# A minibinder against a Sphaerobacter alkyl hydroperoxide reductase

The target was the alkyl hydroperoxide reductase/thiol specific antioxidant/Mal allergen protein from Sphaerobacter.

Target sequence: MTTTDTKRHAIPGRGDQIDYFTATGSDGETIRTRDYYMRRNLALVFSHGPDCAACRDLLRGLARQYAAARAEDGQVIAVVAGEPAAAEALRHDLDLPFPVVADADLAVHARFGLVEDGAPLAAIFVTDRYGTIYDASVADATHQMMAPEEVPGWLEFVACEC

Starting binder sequence: LSEAFLRFVDERLRYIAKIKDPEEKQRALGELFRELMKNVQTKEDFKELMRVFKKFVREYDDRDVILFMFRVVRELKRKLRR

Folding the sequences together gives this model.
Amino acid sequence: MTTTDTKRHAIPGRGDQIDYFTATGSDGETIRTRDYYMRRNLALVFSHGPDCAACRDLLRGLARQYAAARAEDGQVIAVVAGEPAAAEALRHDLDLPFPVVADADLAVHARFGLVEDGAPLAAIFVTDRYGTIYDASVADATHQMMAPEEVPGWLEFVACEC
Amino acid sequence: LSEAFLRFVDERLRYIAKIKDPEEKQRALGELFRELMKNVQTKEDFKELMRVFKKFVREYDDRDVILFMFRVVRELKRKLRR
Repeated sequence: MTTTDTKRHAIPGRGDQIDYFTATGSDGETIRTRDYYMRRNLALVFSHGPDCAACRDLLRGLARQYAAARAEDGQVIAVVAGEPAAAEALRHDLDLPFPVVADADLAVHARFGLVEDGAPLAAIFVTDRYGTIYDASVADATHQMMAPEEVPGWLEFVACEC
Repeated sequence: LSEAFLRFVDERLRYIAKIKDPEEKQRALGELFRELMKNVQTKEDFKELMRVFKKFVREYDDRDVILFMFRVVRELKRKLRR
């Protein structure tokens, strides 16, 4: 990176490699996304704060789709823009069966270019087991983005090496 | 699958992605679906097809074609599992 632009501000897209990260889960456990390299296809979901109604609906939808995602050798990891206690309360309130990162300082959001004017953006990235992005869906101002019901289909598609 | 057939699929997908009329687009996808079911007979054929599909998805964001590809994957997995 010797250009005038820095990759930290660009949202990765189709064909890009995700930036693997290590973070503390809302429950205090360490989450290392590189542990899934060569093992699991990923749906990485980035949310607004824990009180965003649309993000809560999205996460609830992903919880309903989680068994299907796992059947395709996939994993879901949520990155919630909130303090650990609030993120853990969210995980319990919605009965989320997947790891939740508490991204209070937005450091992980920022690594994925998901901070705009100091505020987090919501997004879903679907990757194969090598971290290659096959779909990147960023919520617009009306919170339009990939529906959680689409995630198992993407994970099935990327998992097929036949 | 022959290189000629794989080229045909690649070119057909790119052409179909440019169709504006929804009904015409779906007819073209239906025709391609039938060609794929006829020609993809082995797991190796399926693997070769998936390389073409994954190349398309990396270059294009066309929801109709992507959903078609999901349908093809599901059906070929069912067909070739036996």

All structures here are models, and every statement about binding is a prediction drawn from them, not a measurement.

## The surface around target F157

The first variant changed the binder from F to L at position 46, M to W at 50, F to E at 53 and D to L at 61. The result was a large predicted loss against the starting design, which served as the template, the best design so far. In the template, F46, M50 and F53 of helix 3 covered the target's F157, C160 and C162, while D61, in the following loop, formed a salt bridge with target R14. The variant could not be placed reliably, but a carboxylate beside F157 and the removal of the charge facing R14 were both plausible liabilities.

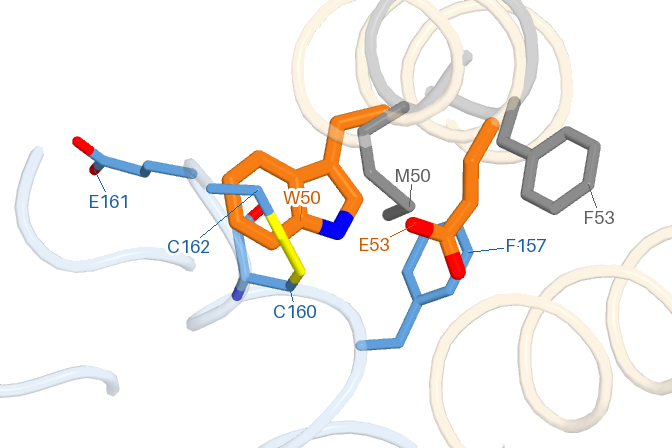
M to W at 50 and F to E at 53, overlaid on the template's pose near target F157, C160 and C162, with old side chains gray, new ones orange and target residues blue. Dashes in these pictures mark polar contacts in a single prediction; some don't hold up in repeat predictions, and the text doesn't count them.

The next variant, F to W at position 46, F to I at 53, K to Q at 54 and K to N at 77, was predicted to bind much worse. Binder K54 had lain against target Y134, F157 and V158 and hydrogen-bonded to the backbone of V158 and C160. K77, on helix 4, had paired with target E72 and E156. Shorter, neutral amides could not form salt bridges and might not reach the same partners, though no dependable pose emerged to test this.

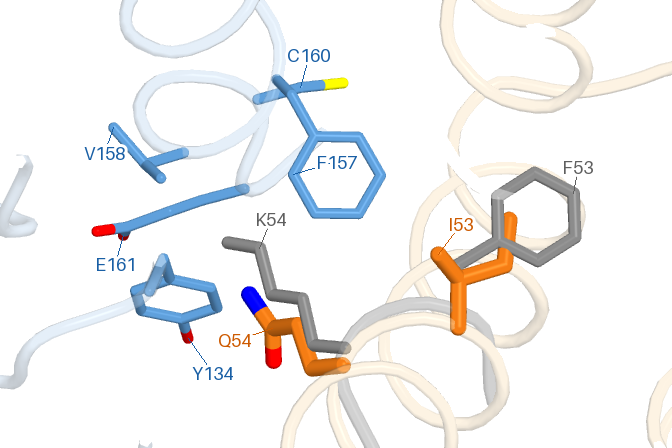
K to Q at 54 and F to I at 53, overlaid on the template's pose near target Y134, F157, V158 and C160.

Combining F to R at position 53, D to K at 61, I to V at 66 and M to V at 69 was predicted to impair binding severely. Binder F53 and M69 had contacted target F157, and I66 had contacted W154. The binding mode was left uncertain, but the mutations presumably thinned this hydrophobic cover and set a positive charge opposite target R14.

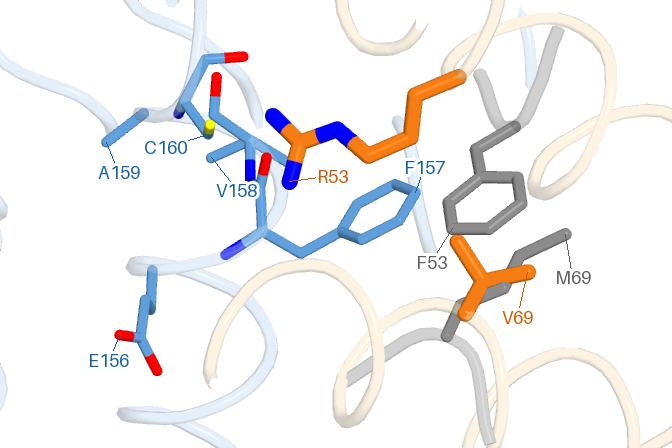
F to R at 53 and M to V at 69, overlaid on the template's pose near target E156, F157 and C160.

## Target R14 and the flanking helices

Y to H at position 60 left predicted binding essentially unchanged, and the template was retained. This binder loop residue had hydrogen-bonded to target R14 through its backbone, whereas H60 only grazed R14. That bond appeared to be dispensable.

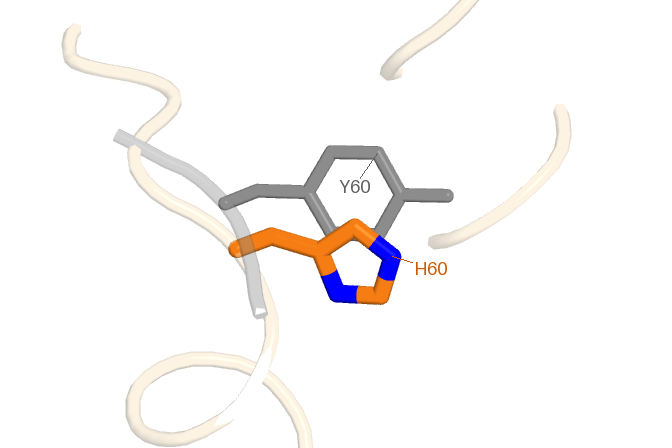
Y to H at 60, with no target residue near enough to be drawn.

A variant with M to V at position 50, R to F at 58, M to I at 69 and R to H at 74 gave a predicted gain and became the template. Binder R58 had only brushed target R14, G15 and T132, but F58 rested on all of them and on Y134. An aromatic ring can lie flat over glycine and arginine, and it brings no positive charge to repel R14. H74 packed against and hydrogen-bonded to target E156, which R74 had scarcely reached.

Binder V50 kept the contact with target C160 and exchanged F157 for C162, I69 stayed on F157, and K54 lost its hold on V158. The new contacts at 58 and 74 offered a likely explanation for the gain, although no mutation was isolated.

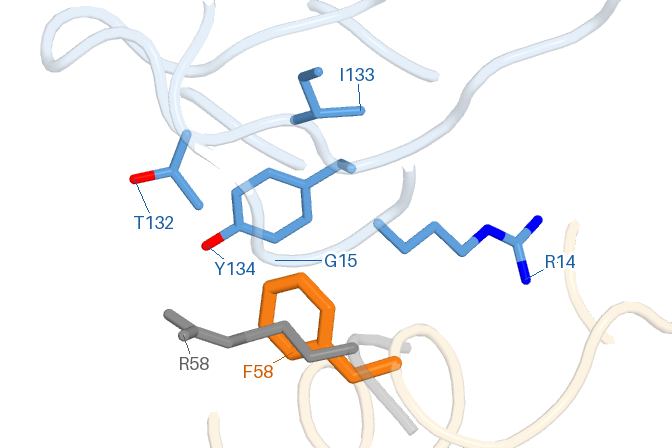
R to F at 58, beside target R14, G15, T132 and Y134.

F to L at position 46, R to H at 51, I to L at 66 and I to L at 69 together produced a predicted loss. Binder R51 had touched target C162, whereas H51 made no lasting contact, and V50 also lost C162. However, L46 now reached C162 as well as C160, L66 and L69 kept their respective partners W154 and F157, and K54 regained V158. The contacts therefore gave no clear explanation, and the differently branched leucines may simply have fitted less closely.

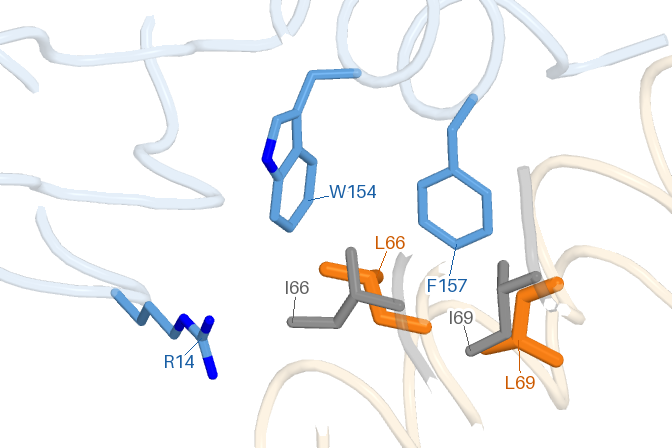
I to L at 66 and at 69, near target R14, W154 and F157.

Y to H at position 60, now made on the current template, again brought no appreciable predicted change and was not kept. This time the backbone hydrogen bond to target R14 survived, consistent with a contact that does not require tyrosine.

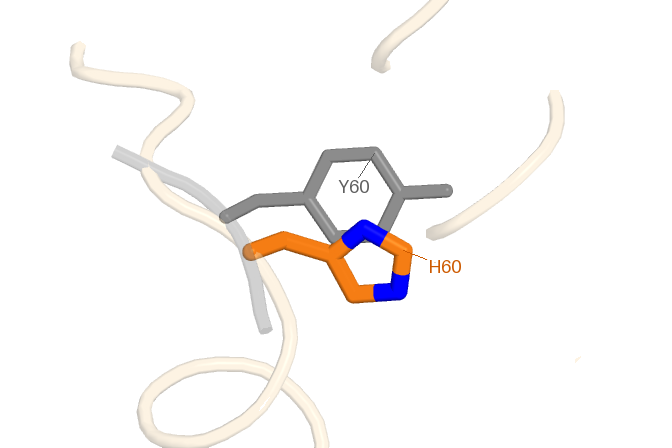
Y to H at 60 on the updated template, with no target residue within drawing range.

The variant carrying F to W at position 53, V to L at 57, D to S at 61 and K to R at 77 was predicted to bind far worse. Much of the interface persisted: binder W53 stayed on target F157, R77 kept the salt bridges to E72 and E156, and L57 added Y134 to its contacts with W154 and F157. K54 also recovered V158. The conspicuous damage was at target R14, which lost both its salt bridge with D61 and its hydrogen bond to the backbone at 57. The added packing seemingly could not compensate, though the bulkier side chains may themselves have fitted poorly.

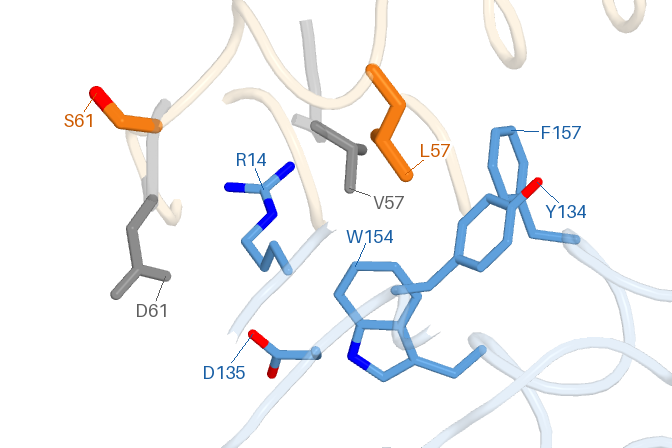
V to L at 57 and D to S at 61, among target R14, Y134, D135, W154 and F157.

## Helix 4 and the loop before it

E to D at position 75 was predicted to be neutral and was not carried forward. Neither form of this helix 4 residue engaged the target consistently, so shortening it while keeping its charge probably altered little.

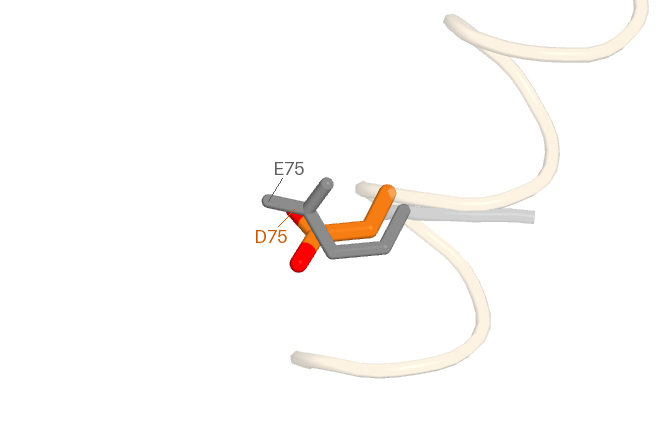
E to D at 75, with no target residue close enough to show.

A large predicted loss followed K to N at position 54, F to Y at 58, D to V at 61 and R to H at 63. In the template, binder K54 bonded to the backbone of target C160, F58 covered the patch around G15, and D61 and R63 formed salt bridges with R14 and E150, respectively. The variant had no trustworthy pose. Valine cannot pair with arginine and histidine is mostly uncharged, so the loss of both ion pairs was one possible cause.

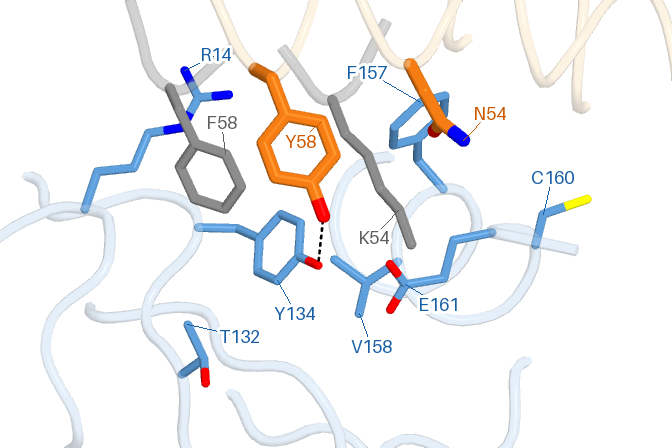
F to Y at 58 and K to N at 54, near target R14, T132, Y134, F157 and C160.

With F to L at position 70, the design was predicted to bind about as well as the template, which stayed in place. Binder L70 covered target G153, W154 and F157 just as F70 had, suggesting that an aliphatic side chain could serve here. Elsewhere, the V57 backbone bond and the D61 packing against target R14 disappeared, but the salt bridge remained. This hinted that the ion pair was the more important contact with R14.

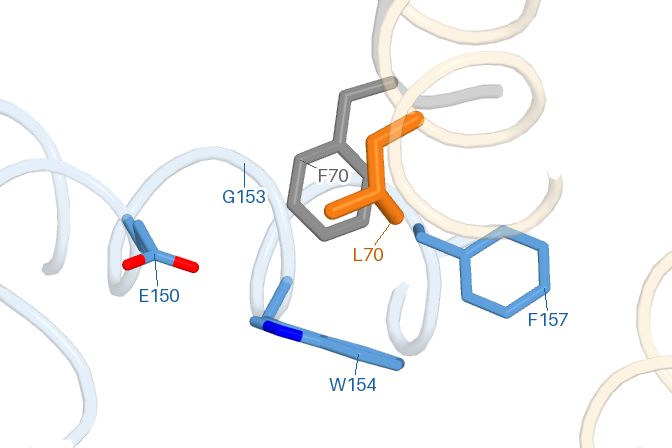
F to L at 70, against target E150, G153, W154 and F157.

R to E at position 51, F to Y at 58, R to P at 63 and I to V at 69 were together predicted to impair binding greatly. Binder R51 had contacted target C162, R63 had paired with E150, and I69 had lain on F157. No convincing pose was obtained, so the causes remained conjectural. E51 brought a negative charge toward the target's acidic chain end, proline could not pair with E150, Y58 added a hydroxyl to a packed site, and V69 offered less surface.

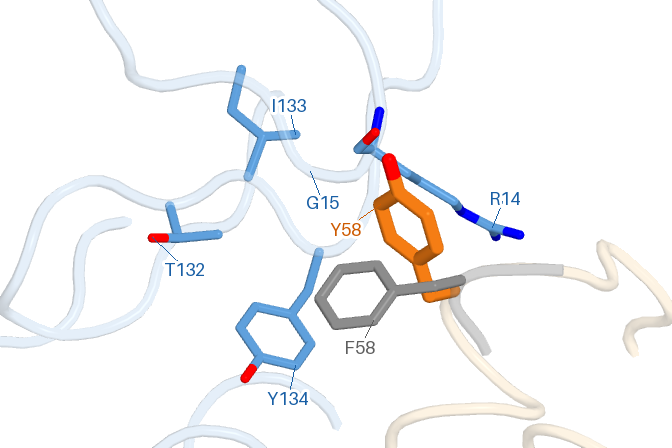
F to Y at 58, overlaid on the template's pose beside target R14, G15, T132 and Y134.

Another variant introduced R to W at position 51, K to W at 54, I to R at 66 and F to Y at 70, and it was predicted to bind much worse. Its placement was unresolved. Tryptophan could hardly imitate the slender binder K54 reaching the backbone of target C160. R66 and Y70 also put polar groups where I66 and F70 had covered target W154, which could have made that surface costly to bury.

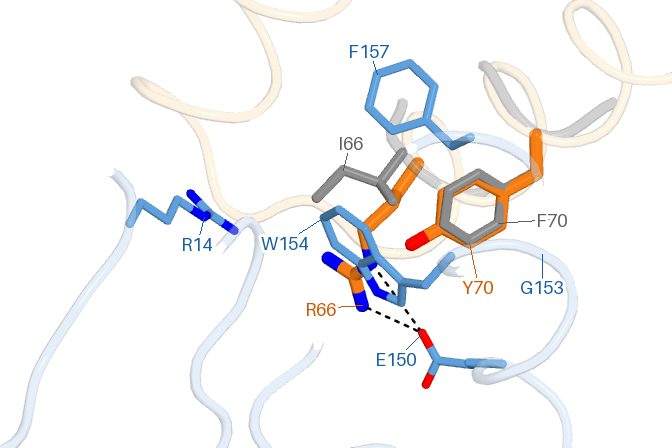
F to Y at 70 and I to R at 66, near target R14, E150, G153, W154 and F157.

## Helix 3 and the target's C-terminal tail

V to I at position 50 was predicted to improve binding, and this variant became the template. Both binder residues contacted target C160 and C162, so the gain came without a new partner. Isoleucine keeps valine's branching and adds a carbon, which probably filled the space against the cysteines more completely.

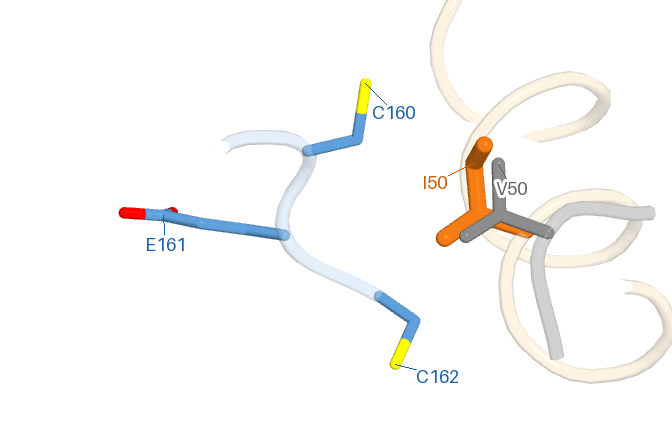
V to I at 50, beside target C160, E161 and C162.

Mutating F to L at position 46, F to L at 53, K to H at 54 and V to T at 73 gave a large predicted loss. Binder L46 touched target C162 instead of C160, and L53 remained on F157 with a smaller side chain. H54 still packed against Y134 and F157, but its hydrogen bond went to the backbone of F157 rather than C160. The more polar T73 kept F157 and lost E156. A looser grip around C160 and F157 was a reasonable inference, with no single mutation identifiably responsible.

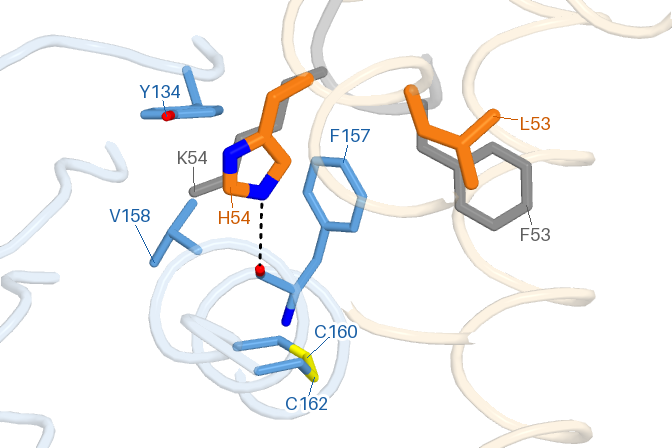
K to H at 54 and F to L at 53, near target Y134, F157, C160 and C162.

## The interface as a whole

The best design carried M to I at position 50 (by way of V), R to F at 58, M to I at 69 and R to H at 74. It was predicted to bind far better than the starting design, and its interface was modelled with confidence.

Final binder sequence: LSEAFLRFVDERLRYIAKIKDPEEKQRALGELFRELMKNVQTKEDFKELIRVFKKFVFEYDDRDVILFIFRVVHELKRKLRR

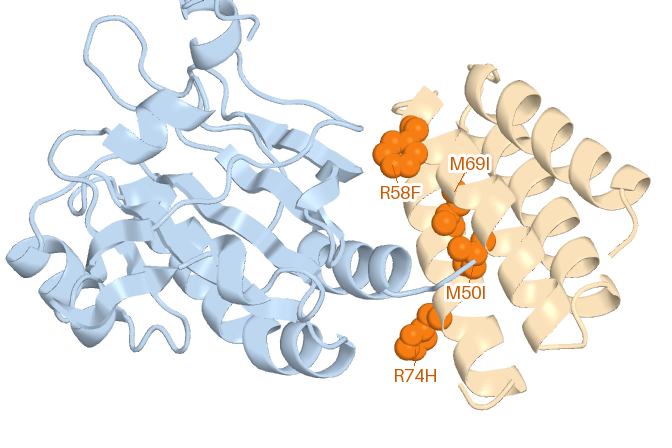
The final complex, with the target pale blue, the binder pale orange and the side chains that differ from the start as orange spheres.

The predictions favored a hydrophobic face over target W154 and F157, supplied by binder F53, V57, I66, I69, F70 and V73, with leucine tolerated at 70. Binder F46 and I50 covered the target's C-terminal cysteines, and the preference for isoleucine over valine at 50 was the only gain traced to a single mutation. F58 on the patch around target G15 and H74 against E156 belonged to a favorable combination.

Around this core, the models favored keeping the long binder K54 for the backbone of target C160, an acid at 61 for R14, and a base at 77 for E72 and E156. R63 also found an acidic partner, E150 in earlier models and D135 in the final one. Positions 60 and 75 tolerated the substitutions tried.

The predictions argued against adding charged or polar groups to the hydrophobic face and against replacing F53, K54 or D61. Every variant that altered any of these three suffered a large predicted loss, although always in company with other mutations.